The target is a putative component of an anaerobic dehydrogenase from Clostridium, and the sequence shown may be only one domain of it.

Target sequence: MMDQRESIEILIANRTYLYGIFHNVFGAEPSHEQLKLVTGHTTINALELLDMQDNHSMVDAAEFLKSIVYKVNDDFIDKLKTEYTKLLIGPEKMPAPPWESVYITKERILFRESTLQVRNIYMKHGIIPTRYLHVADDHIALELEFIFCLSTKMQKSFEDENMRIVVQLLKDQKDFLQYHLQRWIPDFANAMQKSTSKLYYPEMANILKEFLIIDYDIIIEILDNINLK

The site is mixed in character. The target's W99, I109, L110 and F111 form a greasy stretch, with R108 and R112 close by in sequence. A helix contributes T115, L116 and R119, and D137 sits in a nearby loop. Further along, a strand from I127 to P129 runs into a loop holding T130, R131, L133 and H134, near L142, E145 and F146 on another helix.

The binder is a minibinder of 78 residues, with a short strand near its start followed by three helices.

Starting design: MSRDGDFLIAKDSEDYKPITEEEAEEFAEYIVYTFGKGAEIRDEFDLDDPEERAEYDEIVEESIAYQLERAREYYGLN

Computed backbone of the complex, before any changes:
């Protein structure tokens, strides 16, 4: 039977790992190496760890990944590269543009107030995007990398028993989920489902949407347990 | 697992390269043609008809200019 500290440590490590997975999925062209990681035992176990009595979405996600693991070969990777380009790169019309500002209003225009808010949040943590590929700061790959970076820093602070920093980073991540990722990822996932090509990315976007809902509750649970003295 | 964590760098990094005016223009065109106004209205026009193509181009050029103005403000290019 694990004690409370061990349970929190496992939750922190697990969410950090999963954010790394989602960052890789939406931030890079698919490859044999990426798919091997995404469909591997560690990822499956990380998803299954988050099974809830009233919400089996993460077990469903694990089953989806299991269903594609035996399909992975050169032909499948080539098809996924085509799907990735169609959905996330262009130059053909994109059904689900991967920037937050597209979903905050109906005008599909970048560099809105939300884009500046995201940049300011990054700068408060001492980071700024490179200009390559992700020119606007509110791209899905950047927002996922940001929360991955914060979770990584938080995991180290937890190992070092620096709980003041852990609490601050949890609050920062909670706010980023509530006011940024959760504000648009559901609409992004829904728009992805309107794609004619649905081999992988539309379902991965749905899995991300469901994970963000669960992760918000995980953050709240960890904060409640740490704040109890 | 930050194998591709090179999208975010330290804000004082020597590796940061500000976007150029030309890159901002290319990105504004990309936005408009890929998911913006140009993509949205493309099927409403017969682009083989010179008059309809001219009307389409005028709308798209105006949209590109607006998107570029947003980018210039955002990156401090004005």
């Amino acid at each position: 039977m694990m004690d409370q500290r061990e349970s929190i440590e496992i939750l922190i490590a697990n969410r950090t790992y999963l954010y790394g997975i989602f960052h890789n999925v939406f931030g890079a062209e698919p490859s044999h190496e990426q798919l091997k990681l995404v469909t591997g035992h560690t990822t499956i176990n990380a998803l299954e760890l988050l099974d809830m009595q009233d919400n089996h979405s993460m077990v469903d996600a694990a089953e989806f990944l299991k269903s594609i693991v035996y399909k992975v070969n050169d032909d499948f990777i080539d098809k996924l590269k085509t799907e990735y380009t169609k959905l996330l790169i262009g130059p053909e019309k994109m059904p689900a543009p991967p920037w937050e500002s597209v979903y905050i209003t109906k005008e599909r225009i970048l560099f809105r107030e939300s884009t500046l808010q995201v940049r300011n949040i990054y700068m408060k943590h001492g980071i700024i995007p490179t200009r390559y590929l992700h020119v606007a700061d509110d791209h899905i790959a950047l927002e996922l990398e940001f929360i991955f970076c914060l979770s990584t820093k938080m995991q180290k602070s937890f190992e070092d028993e620096n709980m003041r920093i852990v609490v601050q980073l949890l609050k920062d991540q909670k706010d980023f989920l509530q006011y940024h990722l959760q504000r648009w990822i559901p609409d992004f996932a829904n728009a992805m489902q309107k794609s004619t090509s649905k081999l992988y990315y539309p379902e991965m976007a749905n899995i991300l949407k469901e994970f963000l809902i669960i992760d918000y509750d995980i953050i709240i649970e960890i904060l409640d347990n740490i704040n109890l003295k | 697992m930050s194998r591709d964590g090179d999208f975010l760098i330290a804000k004082d990094s020597e590796d940061y390269k500000p976007i150029t005016e030309e890159e901002a223009e290319e990105f504004a065109e990309y936005i408009v043609y890929t998911f913006g106004k140009g993509a949205e209205i493309r099927d409403e026009f017969d682009l083989d008809d010179p008059e309809e193509r001219a009307e389409y181009d005028e709308i798209v050029e105006e949209s590109i200019a607006y998107q570029l103005e947003r980018a210039r403000e955002y990156y401090g290019l004005n």

In the starting model, the binder's strand 1 pairs with the target's strand, backbone to backbone. Helix 1 and helix 3 cover the greasy stretch, and Y74 on helix 3 reaches the target's R119 and D137. Structures and binding effects alike are computed here, not measured, and either could be mistaken.

Trial 1 edits strand 1 and helix 3 of the starting design: I9M + R70W. The pair is favored by the calculation. In the starting design, I9 pairs through its backbone with the target's I128 and rests its side chain on I128 and T130, while R70 makes only slight contact with I109, L110 and F111. Afterwards M9 shows only light contact with G126 and I127, but W70 lies against I109, F111 and R112. A broad aromatic ring probably suits this greasy patch better than a charged chain, though the trial doesn't separate the two edits. Both carry forward, and this is the current lead.

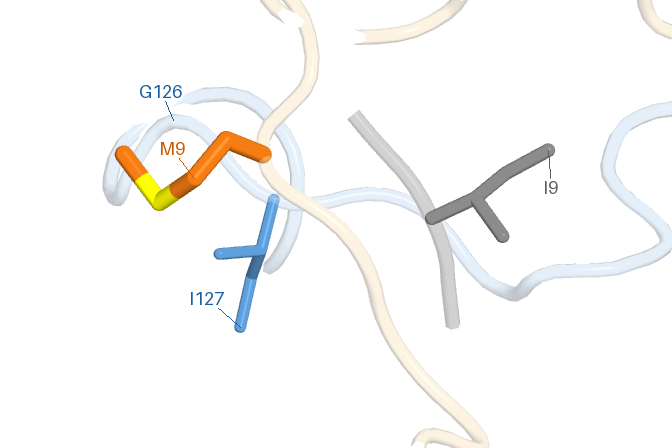
Close-up of I9M, with the old side chain in gray, the new one in orange and the target's G126 and I127 in blue; the old binder is laid onto the new pose. Dashes in these pictures mark polar contacts in a single prediction; the text follows the consensus of the predictions, so the two can differ.

Trial 2 takes the loop before helix 1 and a position on helix 3: P18A + Y66F. Predicted binding is weaker. P18 rests on the target's L133, and A18 has no lasting contact there. Y66 leans on I109, and F66 loses that touch even though it keeps the ring. Contacts from D6, Q67 and W70 thin out too. The smaller alanine plausibly leaves L133 less covered, but the two edits can't be told apart. The current lead stays.

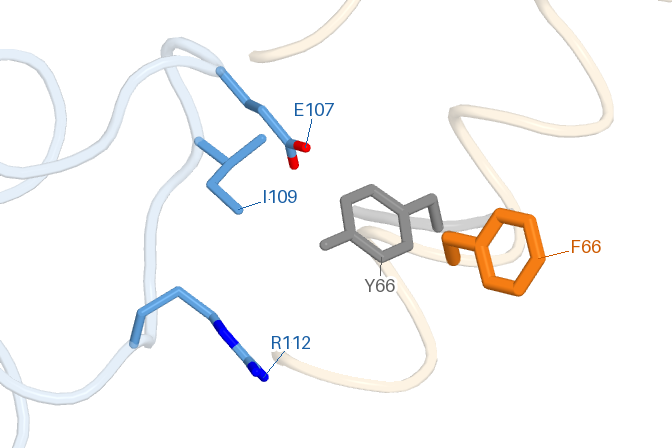
Close-up of Y66F beside the target's E107, I109 and R112.

Trial 3 pairs an edit in the first loop with one on helix 3: R3K + Y74R. The variant is predicted to bind much worse. In the current lead, R3 touches the target's H23. Y74 does far more: its ring sits among F111, T115, L116 and R119, its side chain hydrogen-bonds to R119 and D137, and its backbone also bonds to R119. The variant's binding pose is too uncertain to read new contacts from. One likely problem is that R74 brings a positive charge toward R119, which is positive as well. The current lead is unchanged.

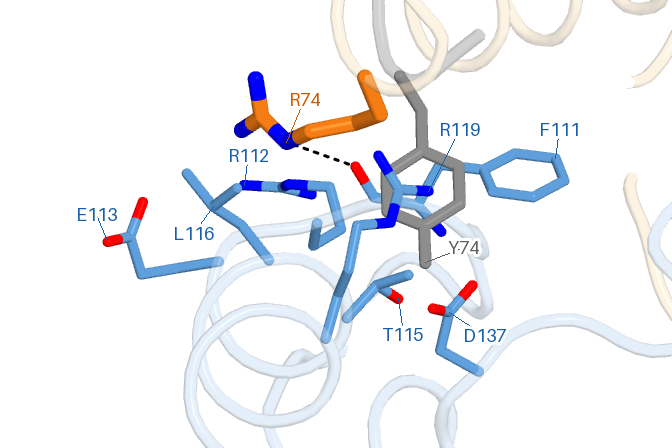
Close-up of Y74R with the target's F111, R112, E113, T115, L116, R119 and D137.

Trial 4 returns to position 74 and adds a loop edit: K17R + Y74H. It comes out behind in the prediction. H74 keeps the hydrogen bonds to the target's R119 and D137 and still touches F111, T115 and R119, but it loses L116. At position 17, the lysine's backbone bonds to H134, and no lasting contact remains with arginine. Histidine's smaller, more polar ring may fill the greasy part of the pocket less well, yet the change at position 17 could matter just as much. Neither edit is kept.

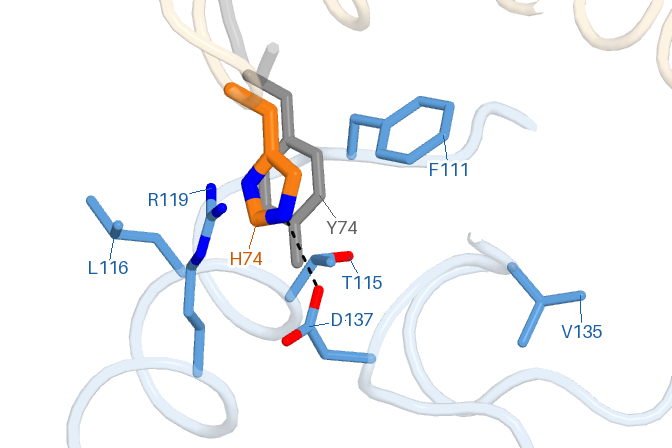
Close-up of Y74H with the target's F111, T115, L116, R119, V135 and D137.

Trial 5 is a single edit on helix 3: A71L. It is disfavored by the calculation. A71 touches the target's F111, and L71 touches it too, so the direct contact survives. Elsewhere L8 gains I127, while F27 loses L110. The larger side chain may be crowding a closely fitted spot, but the contacts don't settle it. The current lead keeps A71.

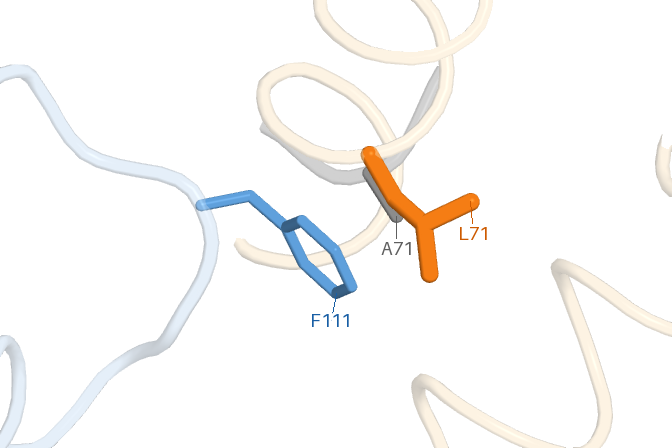
Close-up of A71L against the target's F111.

Trial 6 tests position 70 on its own: W70D. The edit is expected to hurt. W70 spreads over the target's I109, F111 and R112. D70 keeps a contact with F111 and gains a salt bridge with R112, but I109 is left without it, and Y66 also lets go of I109. The new charge pair apparently doesn't make up for the lost aromatic surface. W70 stays in the current lead.

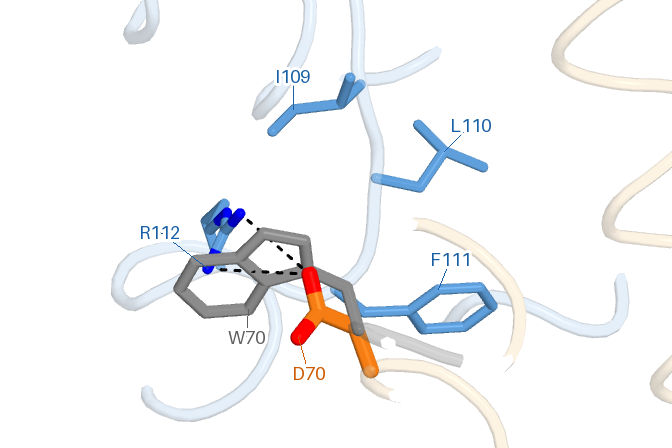
Close-up of W70D with the target's I109, L110, F111 and R112.

Trial 7 changes the loop leading into helix 1 and the helix itself: I19H + E23T. The computed result is worse binding. I19 pairs backbone to backbone with the target's L133. H19 loses that pairing and lies against R131 instead. E23 has only a faint contact with H134, and T23 has a similarly faint one with R131. F27 and Y30 pick up H134, but D6 drops E145. The lost backbone pairing is a plausible cost, though the edits came together. The current lead holds.

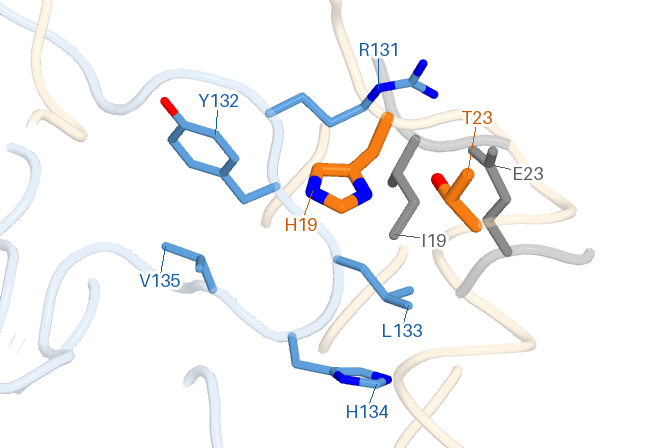
Close-up of I19H and E23T near the target's R131, Y132, L133, H134 and V135.

Trial 8 revisits two positions at once: I19V + Y66F. This variant, too, is predicted to bind worse. Valine is close to isoleucine in character, yet the backbone pairing with the target's L133 is again missing, and V19 only grazes R131. F66 keeps just a trace of contact with I109. Y74 also gives up its side-chain bond to R119, although it gains one to the backbone of D137. The loss at L133 may weigh here as well, but nothing isolates it from Y66F. The current lead remains as it was.

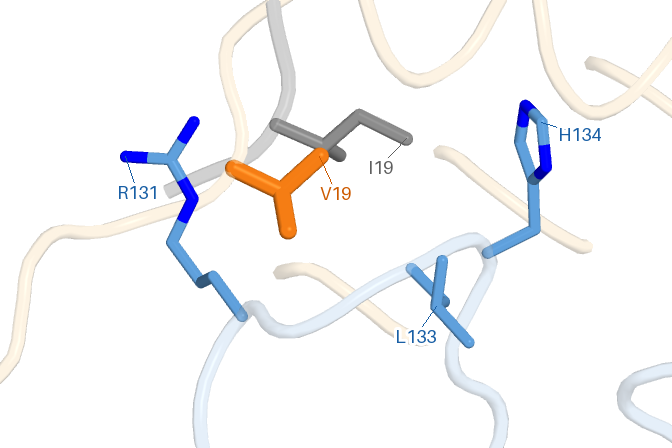
Close-up of I19V with the target's R131, L133 and H134.

Trial 9 edits strand 1 and helix 3: A10S + Y74W. Predicted binding is far weaker. Position 10 looks the same before and after, with slight contact along the target's G126, I127 and I128. W74 still touches F111, T115, L116 and R119, so the greasy contacts persist. What disappears is every hydrogen bond Y74 had, to R119 and D137 alike. Tryptophan is aromatic but lacks tyrosine's hydroxyl, and that is a likely part of the drop, with A10S not ruled out. Neither edit goes forward.

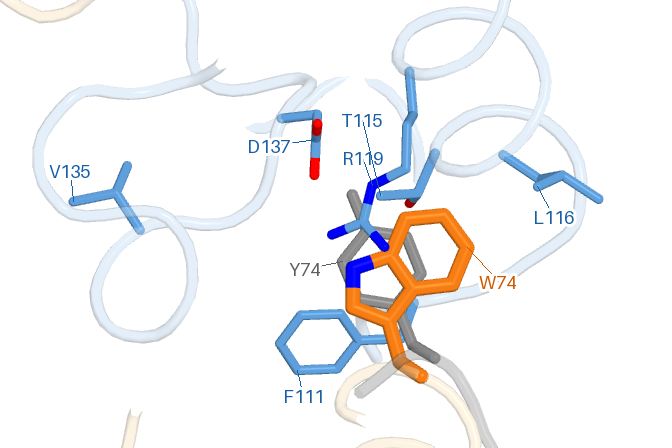
Close-up of Y74W with the target's F111, T115, L116, R119, V135 and D137.

Trial 10 combines an edit near the end of helix 1 with another at position 74: T34V + Y74S. It falls behind the current lead in the prediction. V34 keeps all that T34 had: contact with the target's P91 and M94, and the backbone pairing with M94. S74 still bonds to R119 and touches F111, but T115, L116 and D137 are lost. Serine can hydrogen-bond, yet it is too small to replace a ring, which probably explains some of the loss. The current lead keeps T34 and Y74.

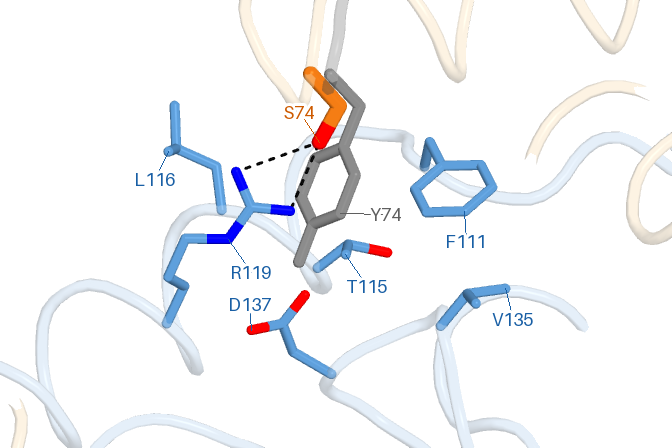
Close-up of Y74S with the target's F111, T115, L116, R119, V135 and D137.

Trial 11 edits helix 1 and helix 3 over the greasy stretch: F27L + Q67V. The calculation disfavors the pair. F27 touches the target's L110 and F111, and L27 keeps only F111. Q67 lies on I109 while its side chain hydrogen-bonds to the backbone of L110; V67 keeps I109 but, having no polar group, can't make that bond. Some neighbors gain contacts, including I31 with F111, yet Y74 loses its bond to R119. The missing polar group at 67 is one plausible cause, not an isolated one. F27 and Q67 stay.

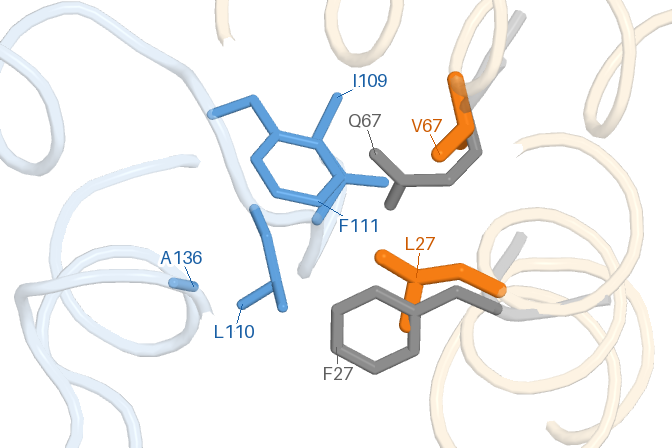
Close-up of F27L and Q67V with the target's I109, L110, F111 and A136.

Trial 12 replaces two tyrosines, one on helix 1 and one on helix 3: Y30M + Y75Q. The variant is expected to bind far less well. Y30 touches the target's W99 and hydrogen-bonds through its side chain to the backbone of I89; M30 keeps only W99. Y75 lies against F111, L133 and V135 and bonds to the backbone of V135, whereas Q75 holds nothing steadily. Losing the aromatic ring at 75 likely hurts, but Y30M costs a bond at the same time. The current lead is untouched.

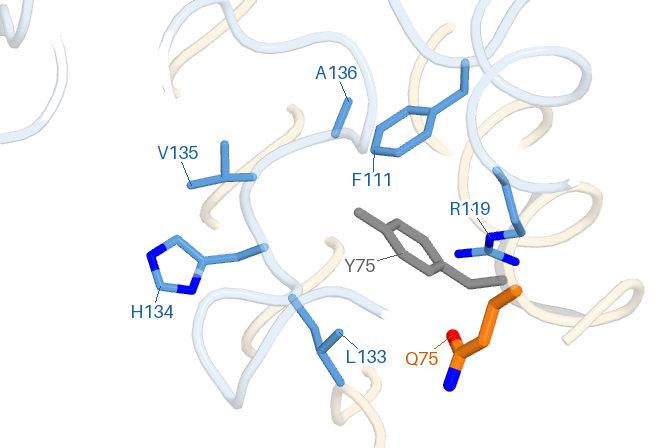
Close-up of Y75Q with the target's F111, R119, L133, H134, V135 and A136.

Trial 13 works at helix 1 and the loop just after it: I31L + G36N. A large drop in predicted binding follows. In the current lead, I31 touches the target's L110, and G36 comes only lightly near R108. The variant has no dependable pose, so its new contacts can't be read and the contacts don't explain the result. Both edits are dropped.

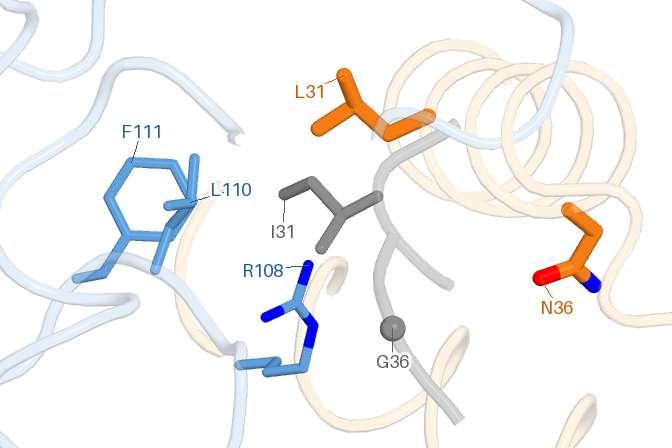
Close-up of I31L and G36N with the target's R108, L110 and F111, the variant laid onto the earlier design's pose.

Trial 14 is a single edit in the loop just before strand 1: F7H. The variant is predicted to bind better. F7 sits among the target's Y122, I127, I128, P129, L142, E145 and F146. H7 gives up that broad contact and is held by backbone hydrogen bonds to T130. Its neighbor D6 shifts as well, leaving the like-charged E145 and forming a salt bridge with R131. That exchange of repulsion for attraction is a plausible reason for the gain. F7H joins I9M and R70W in the new current lead.

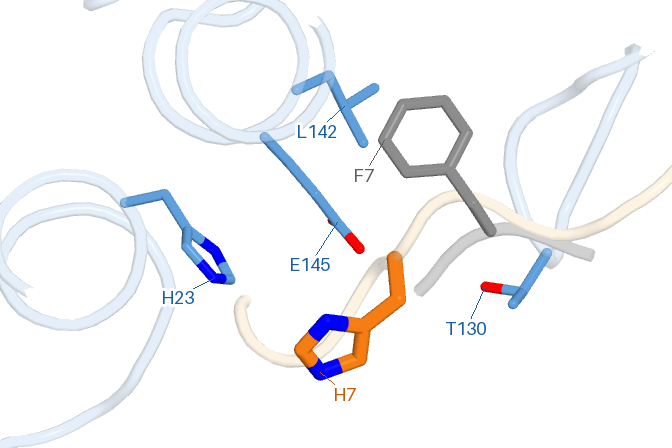
Close-up of F7H with the target's H23, T130, L142 and E145, the old binder laid onto the new pose.

Trial 15 changes the position just past strand 1: K11L. It comes out behind in the prediction. K11 pairs through its backbone with the target's G126 and touches M123 and I128. L11 keeps the pairing and I128 but loses M123, while M9 gains P129 and Y75 gains H134. Leucine lacks lysine's charge and long reach, which may matter here, but the contacts show no clear cause. K11 stays.

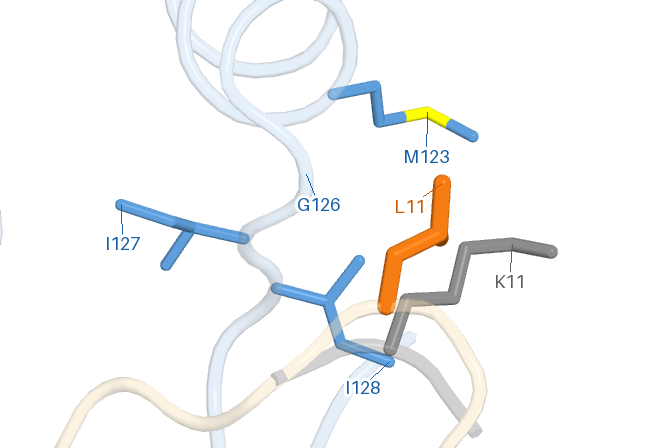
Close-up of K11L with the target's M123, G126, I127 and I128.

The overall best is therefore the lead from trial 14, which carries I9M + R70W + F7H and is predicted to bind far better than the starting design.

Final design: MSRDGDHLMAKDSEDYKPITEEEAEEFAEYIVYTFGKGAEIRDEFDLDDPEERAEYDEIVEESIAYQLEWAREYYGLN

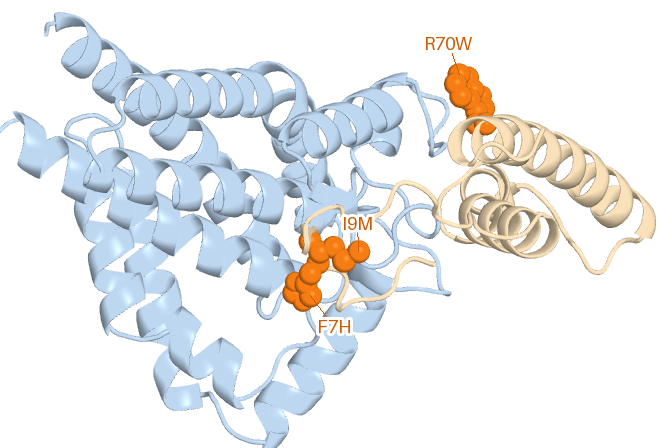
The whole final complex, target in pale blue and binder in pale orange, with the side chains that differ from the start as orange spheres.

What does this target want from a binder? The predictions favor a tyrosine at 74, which combines a ring against F111, T115 and L116 with hydrogen bonds to R119 and D137. Arginine, histidine, tryptophan and serine all fare worse there, though each arrived with a second edit. At 70 they favor a broad aromatic: aspartate alone is worse, even with its salt bridge to R112. At 71 they favor small alanine over leucine.

Other preferences carry more doubt, because the edits came in pairs. Tyrosines at 30, 66 and 75, phenylalanine at 27 and glutamine at 67 look worth keeping over the greasy stretch. Isoleucine at 19 looks worth keeping where the backbone meets L133. Near the strand, the predictions favor histidine over phenylalanine at 7, with D6 facing R131, and lysine over leucine at 11. Methionine at 9 is tested only alongside R70W, so its own share is unknown.

The things to avoid, as far as these predictions go, are a positive charge near R119, a ring at 74 that can't hydrogen-bond to R119 and D137, and trading the aromatic cover over I109 and F111 for a lone charge.